The target was a DUF1858 domain-containing protein from Clostridium.

Target sequence: MKNILDMNKTIYDLCKENFTLRERLKNIGFEDIANDKMLNTVGRIMTIPKGAKIKGYDINEVKEKLIKEGYYIV

Starting nanobody, numbered sequentially along the chain: QVQLVESGGGLVQAGGSLRLSCVVSGSVFRVIAMGWYRQAPGKQRELVAAIKDDGEKIYVDSVKGRFTISKDNAKKTVYLQMNSLKPEDTADYFCNLIYLDGPLKDVWGQGTQVTVSS

Backbone model:
């Protein structure tokens, strides 16, 4: 089974579908979303591209880090 | 300090309507979204509806067509109009505000109980 990340899905849904993604997101700078508390609020309304924009991250760098971790970005 | 105060809950018969209000007091640097969540006994608190700072609205499937979220920026208030209420809508309803203050943060109100009798 491939680790596919649909960039149109919410961070909540992606973490539900990909059980290791939460820790990976913490490591690349999304710790304020990818925690027990905030995943249930921010994570339910936020996508990875939107979260990157809000936090001032380059989305291409974020995608590259996720690809290096073994994810397929769609 | 930012605080949220909900009101408008109560007991209503199935098929009825209620309007919840959430008033924001205090100042925040950058509001990202406001939303309504609900928690039935023994269950986790779950999203019902949210409104983003750009006006985009989000509803969970179970309330689409029945609930409407709206905001009044002048009154610093977000509303949830709940129509065609069902017993399964019975829960504590909580307002949440998401804001940017360095990291993303949120704040909760104390909740308002909605009870829908059959």
């Amino acid at each position: 089974m491939k680790n596919i990340l649909d960039m149109n899905k919410t961070i909540y849904d992606l973490c539900k579908e990909n059980f290791t993604l939460r820790e990976r997101l913490k490591n690349i700078g999304f710790e304020d979303i990818a925690n027990d508390k905030m995943l249930n609020t921010v994570g339910r309304i936020m996508t990875i591209p939107k979260g990157a924009k809000i936090k001032g991250y380059d989305i291409n760098e974020v995608k590259e880090k996720l690809i290096k971790e073994g994810y397929y970005i769609v | 300090q930012v605080q949220l105060v909900e009101s408008g809950g109560g007991l209503v018969q199935a098929g009825g309507s209620l309007r919840l209000s959430c008033v924001v007091s205090g100042s925040v640097f950058r509001v990202i979204a406001m939303g309504w969540y609900r928690q039935a006994p023994g269950k986790q608190r779950e999203l019902v509806a949210a409104i983003k700072d750009d006006g985009e609205k989000i509803y969970v499937d179970s309330v689409k067509g029945r609930f409407t979220i709206s905001k009044d920026n002048a009154k610093k208030t977000v509303y949830l109009q709940m129509n065609s209420l069902k017993p399964e809508d019975t829960a504590d309803y909580f307002c949440n505000l998401i804001y940017l203050d360095g990291p993303l943060k949120d704040v909760w109100g104390q909740g308002t109980q909605v009870t829908v009798s059959s």

All structures and binding effects below were computed rather than measured, and however plausible, they remain predictions.

## Step 1: N96S, I98A, P103I

All three changes lay in the binder's CDR3. N96 had rested on target T41, I98 on the helical patch of T41, V42 and I45, and P103 on target D32. The variant ranked worse, and the starting design remained the parent sequence.

I103 still touched D32, but S96 had no lasting contact and A98 only grazed V42. New contacts from binder L47 to target I45 and binder D53 to target K50 did not compensate. The shorter side chains probably left the patch poorly covered.

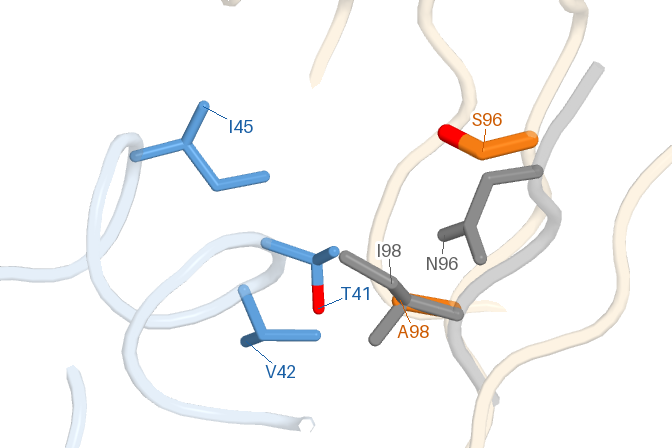
I98A and N96S near target T41, V42 and I45, with old side chains in gray, new ones in orange and target residues in blue. Dashes in these pictures mark polar contacts in a single prediction; only those that persist from model to model count as bonds in the text.

## Step 2: I32R, N96Q, I98L

Binder I32, in CDR1, had lain against target I54, while N96 and I98 covered the area around target T41. Predicted binding was much weaker, and the changes were dropped.

No reliable binding arrangement emerged, so the new contacts were unknown. A charge beside the nonpolar I54 or altered shapes near T41 could each have contributed.

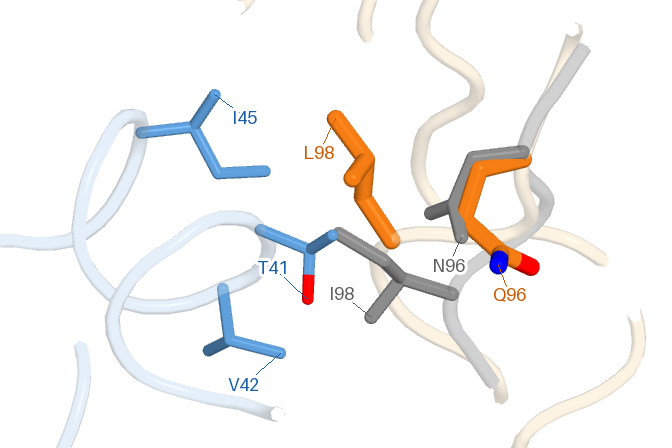
I98L and N96Q overlaid on the parent's pose, with target T41, V42 and I45.

## Step 3: P103H, L104E, D106M

In CDR3, P103 had touched target D32, and L104 had contacted target I33 while its backbone hydrogen-bonded to D32. Binder D106 had a salt bridge to target K37, a contact with M38 and a hydrogen bond to T41. By the score, the variant was far inferior and was discarded.

The complex could not be modelled with confidence. Glutamate beside a nonpolar isoleucine and an acidic aspartate was a plausible cause, though it was not tested alone.

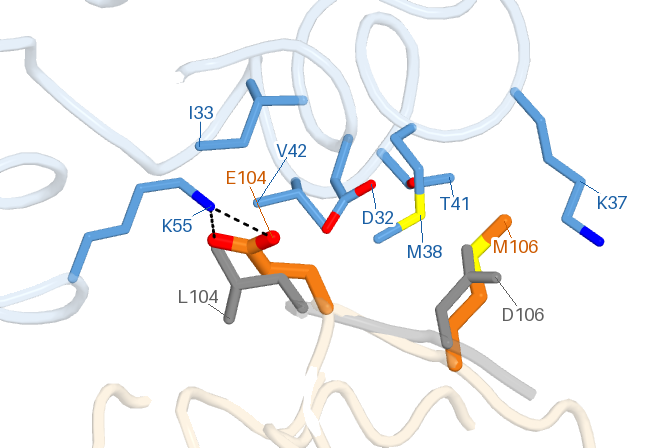
L104E and D106M with target D32, I33, K37, M38, T41, V42 and K55.

## Step 4: A33F

Binder A33, in CDR1, had only brushed target I45. This change was computed to be highly unfavorable and was not kept.

The binder no longer had a well-defined placement. The small alanine probably occupied a space too tight for a phenyl ring.

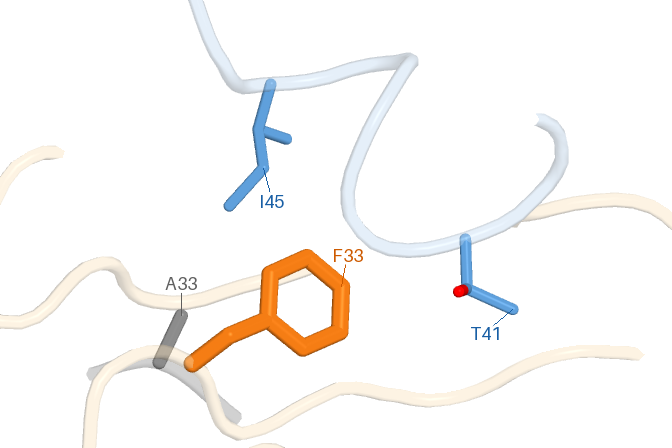
A33F beside target T41 and I45.

## Step 5: L100F

L100, in CDR3, had leaned on I54 in a target helix. With phenylalanine there, predicted binding was stronger, and the variant became the parent sequence.

F100 kept I54 and also reached target K55, while binder L104 gained a contact with target V42. The broad ring likely covered more nonpolar surface, which can include the hydrocarbon stem of a lysine.

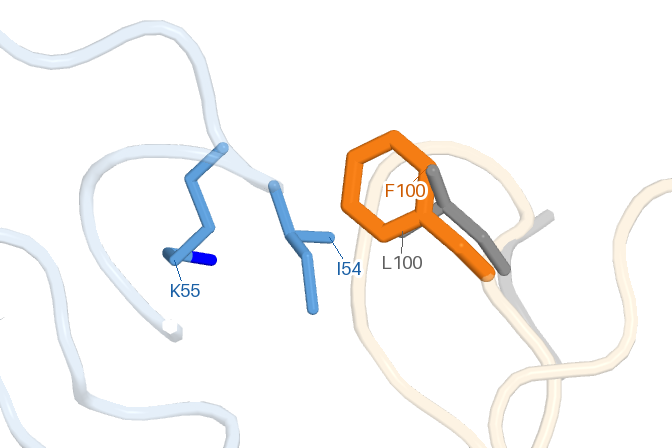
L100F beside target I54 and K55.

## Step 6: I32L

This change moved the branch point of binder residue 32, which had been in contact with target I54. It ranked worse than the parent sequence and was set aside.

L32 still met I54, but binder F100 lost target K55. Since both binder residues shared I54, the new shape may have nudged the ring in this background.

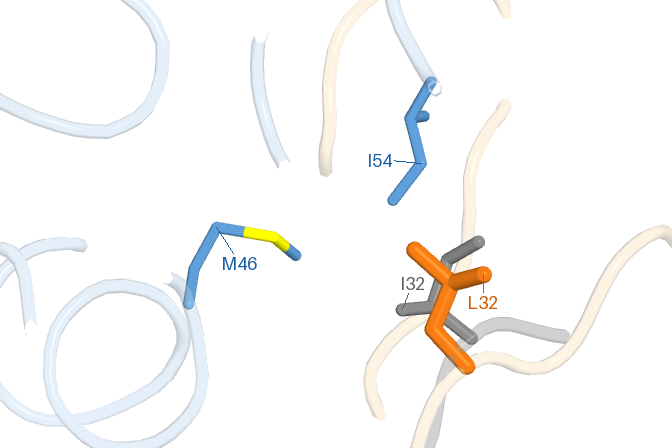
I32L near target M46 and I54.

## Step 7: D106R

The change reversed the charge of binder D106, which had paired with target K37 and contacted M38 and T41. Predicted binding weakened, so the parent sequence stood.

R106 lay along all three residues and hydrogen-bonded to T41 and the K37 backbone, and binder Y37 gained a hydrogen bond to the T41 backbone. However, the salt bridge gave way to neighboring positive charges, and binder L104 lost target V42. Repulsion probably outweighed the added contacts.

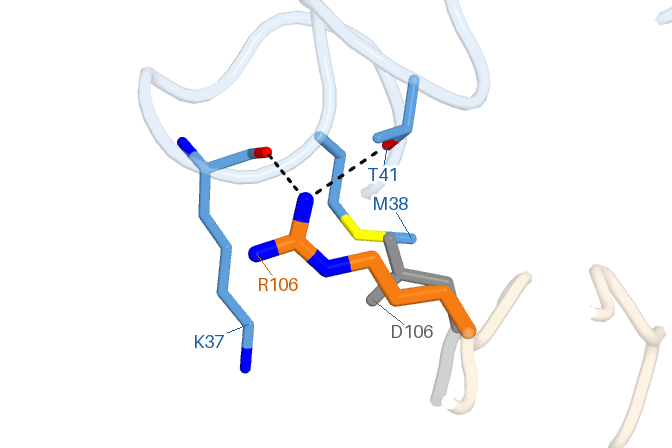
D106R with target K37, M38 and T41.

## Step 8: I32L, K52R, L104F

Binder I32 had touched target I54, and K52, in CDR2, had lain against target I45 and hydrogen-bonded to its backbone. L104 had contacted target I33 and V42, with a backbone hydrogen bond to D32. The combination was computed to be favorable, and all three changes entered the parent sequence.

F104 kept the leucine's contacts and extended to target M46, I54 and K55. L32 stayed on I54, and R52 stayed on I45 but lost the hydrogen bond and sat near the like-charged target K50. Binder D53 formed a salt bridge with K50, binder A33 settled against I45, and binder Y37 bonded to the target N40 backbone. Fuller nonpolar packing by F104 was an attractive explanation, but that change was not isolated. Notably, I32L had been unfavorable by itself.

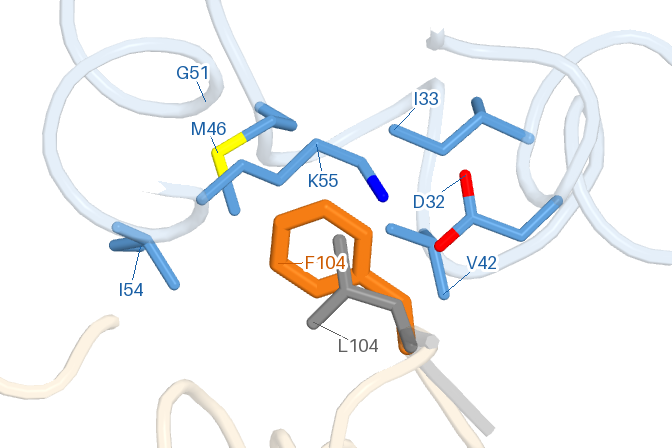
L104F among target D32, I33, V42, M46, G51, I54 and K55.

## Step 9: G102Y

G102, in CDR3, had made only glancing contact with target K55. The tyrosine variant was inferior by the score and went no further.

Y102 hardly engaged K55 either. Binder F104 gained a contact with target D32, while binder Y37 lost its bond to target N40. The contacts did not clearly explain the result, though the loop may have benefited from glycine's flexibility.

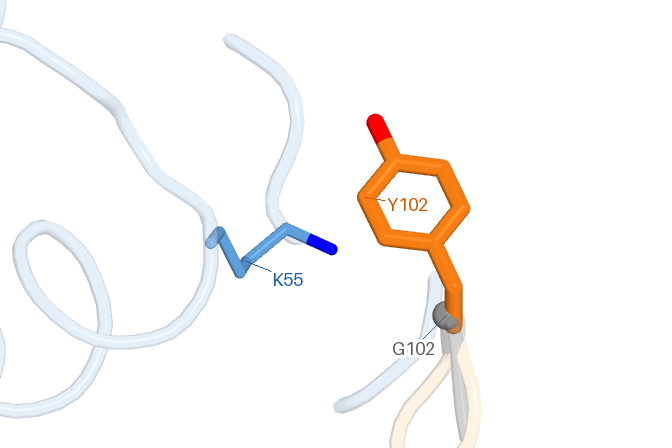
G102Y near target K55.

## Step 10: I98R

Arginine replaced binder I98, which had covered target T41, V42 and I45. The design ranked far worse, and isoleucine was retained.

No dependable model of the complex was obtained. A long, charged side chain was probably a poor match for this largely nonpolar patch, where it would have to shed water without an acidic partner.

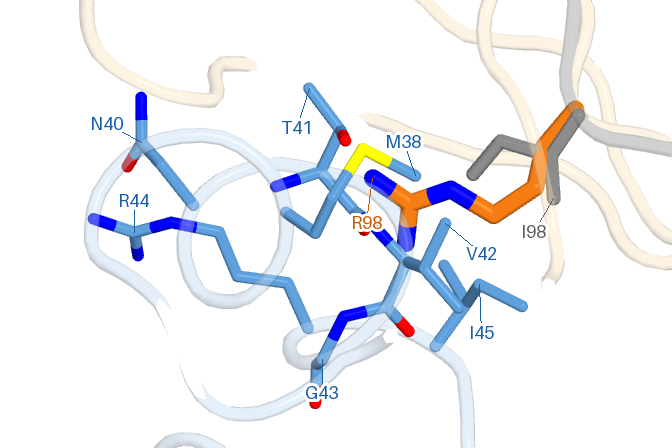
I98R overlaid on the parent's pose, with target M38, N40, T41, V42, G43, R44 and I45.

## Step 11: R52F, I98W, K105W

Three aromatic residues went in together. Binder R52 had touched target I45 near K50, I98 had sat on target T41, V42 and I45, and K105, in CDR3, had skimmed target M38 and V42. Predicted binding was far weaker, and none of the changes was kept.

The binder's position became uncertain. Tryptophan may have crowded the space around residue 98, but the other changes could also have been responsible.

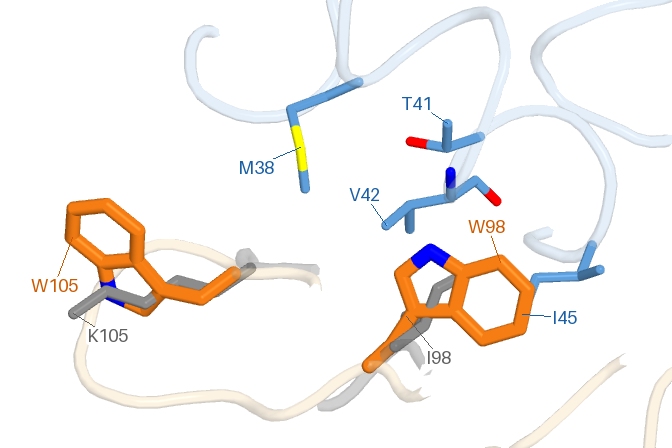
I98W and K105W with target M38, T41, V42 and I45.

## Step 12: G55D, K105G, D106Y

Binder G55, in CDR2, had no consistent target contact, and K105 had only skimmed target M38 and V42. D106 at this point touched M38 and hydrogen-bonded to target T41. The variant ranked about level with the parent sequence, which stayed in place.

D55 remained uninvolved, and G105 was as marginal as the lysine. Y106 lay across target K37, M38 and T41 without the hydrogen bond. Binder Y37 gained a bond to the T41 backbone, while binder I98 lost T41. These positions may have been tolerant, or gains and losses may have cancelled.

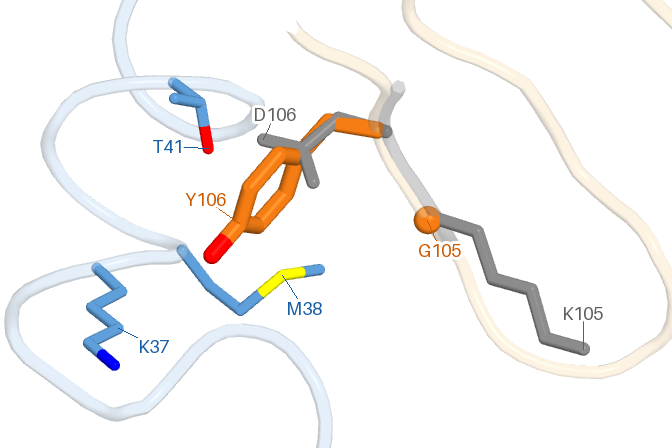
D106Y and K105G with target K37, M38 and T41.

## Step 13: F100G, P103Q, F104I

Binder F100 had covered target I54 and K55, and P103 had touched target D32. F104 had spanned target I33, V42, M46, I54 and K55. Together the changes were computed to be very unfavorable and were rejected.

G100 lost steady contact, and Q103 scarcely reached D32. I104 kept the backbone bond to D32 but gave up M46 and K55. Binder R52 and I98 lost target I45 and T41, respectively, and new hydrogen bonds involving binder Y37 and G102 did not make up the difference. Removing both rings likely stripped away much of the nonpolar packing.

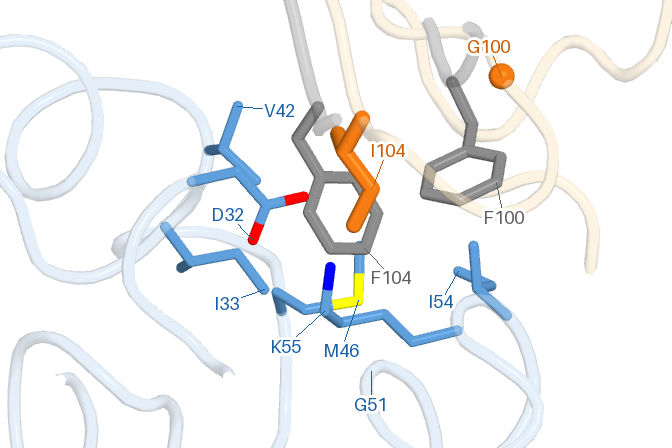
F104I and F100G with target D32, I33, V42, M46, G51, I54 and K55.

## Step 14: A33I

Binder A33 by now rested directly on target I45. Enlarging it to isoleucine gave a design far inferior by the score, so alanine stayed.

The new side chain still touched I45, and binder F104 gained target D32. However, binder framework residues Y37 and R45 lost their hydrogen bonds to target N40, and binder L47 lost target R44. The extra bulk probably levered the framework away, consistent with the tight space suggested by A33F.

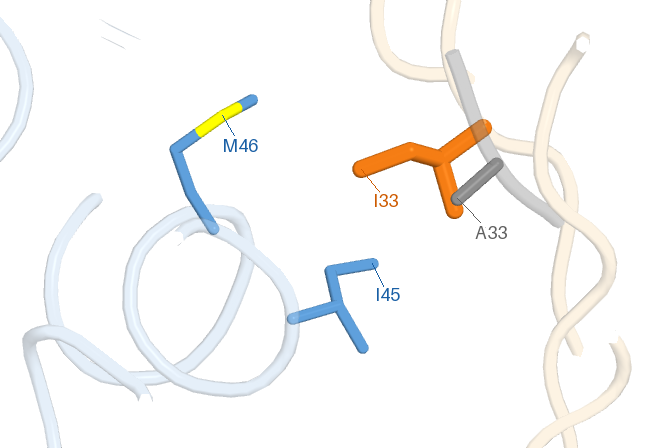
A33I beside target I45 and M46.

## Step 15: V31F, P103K, D106T

Binder V31, in CDR1, had made no stable contact. P103 had touched target D32, and D106 had contacted target M38 and hydrogen-bonded to T41. This variant ranked better and took over as the parent sequence.

F31 also lacked stable contact, K103 lay against D32, and T106 kept M38 but not the hydrogen bond. Binder R30 now reached target I54, and binder F104 packed against D32. Lysine may have suited the acidic D32, although no salt bridge appeared, or the loops may have settled differently. No single change could be credited.

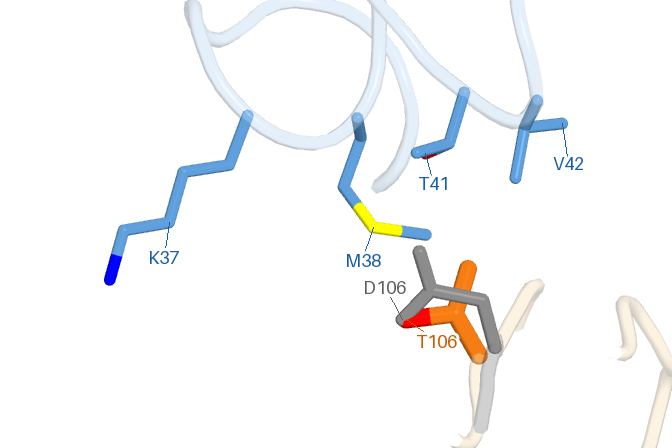
D106T with target K37, M38, T41 and V42.

## Step 16: R52L, I98E, F104S

Binder R52 had touched target I45, and I98 had covered V42 and I45. F104 had stretched from the target's D32 and I33 loop across V42, M46, I54 and K55. Predicted binding became much weaker, leaving the parent sequence unchanged.

The variant had no trustworthy docked structure. An acid at 98 and a small polar residue at 104 probably undermined both nonpolar anchors, though R52L may also have mattered.

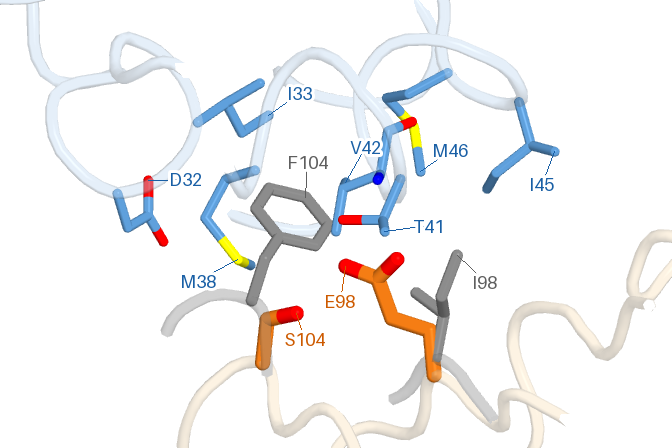
F104S and I98E overlaid on the parent's pose, with target D32, I33, M38, T41, V42, I45 and M46.

## Step 17: N96S, G102S, F104Y

Binder N96 had only grazed target T41, and G102 had no persistent contact. F104 had occupied the site around target I33, V42 and M46, its backbone bonded to D32. The set was computed to be unfavorable and was not adopted.

Neither serine held a target contact. Y104 gained target M38 but lost K55 and the backbone bond, while binder F100 lost K55 and binder K103 lost D32. The added hydroxyl may have displaced the ring and its loop, although the serines could have contributed.

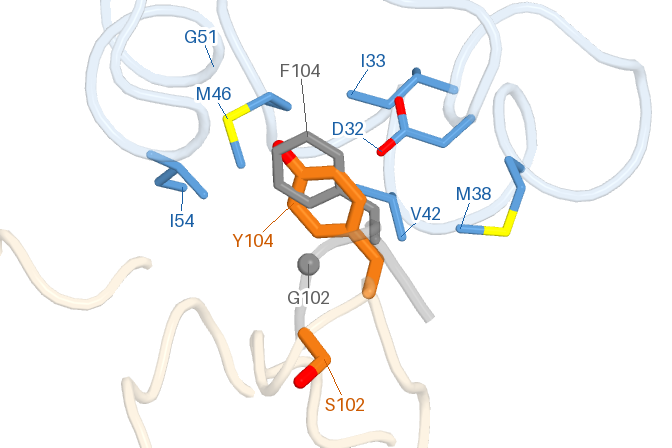
F104Y and G102S with target D32, I33, M38, V42, M46, G51 and I54.

## What the predictions favored

The best design came from step 15 and carried V31F, I32L, K52R, L100F, P103K, L104F and D106T. It ranked far better than the start, with a confidently predicted interface.

Final sequence: QVQLVESGGGLVQAGGSLRLSCVVSGSVFRFLAMGWYRQAPGKQRELVAAIRDDGEKIYVDSVKGRFTISKDNAKKTVYLQMNSLKPEDTADYFCNLIYFDGKFKTVWGQGTQVTVSS

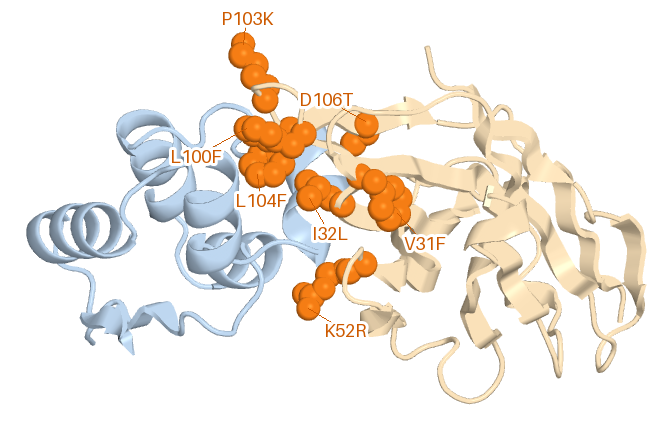
The whole final complex, with the target in pale blue, the binder in pale orange and side chains that differ from the start as orange spheres.

The predictions favored nonpolar side chains fitted closely to the target's surface. CDR3 carried much of the interface, with I98 on target V42 and I45, F100 on I54 and K55, and F104 spanning I33, V42, M46, I54 and K55 while its backbone bonded to D32. Of the retained changes, only L100F was shown to help alone.

Around this core, binder R30 and L32 met target I54, and binder A33, R52 and I58 met target I45. Binder D53 paired with target K50, K103 touched D32, and T106 touched M38. Framework residues Y37, R45, L47 and W108 held the target's N40, T41 and R44.

The predictions argued for keeping binder position 33 small, isoleucine at 98, glycine at 102 and phenylalanine at 100 and 104. They argued against bulk at 33, charge at 98, arginine at 106 beside target K37 and, on evidence from combined changes only, smaller or more polar residues at 104.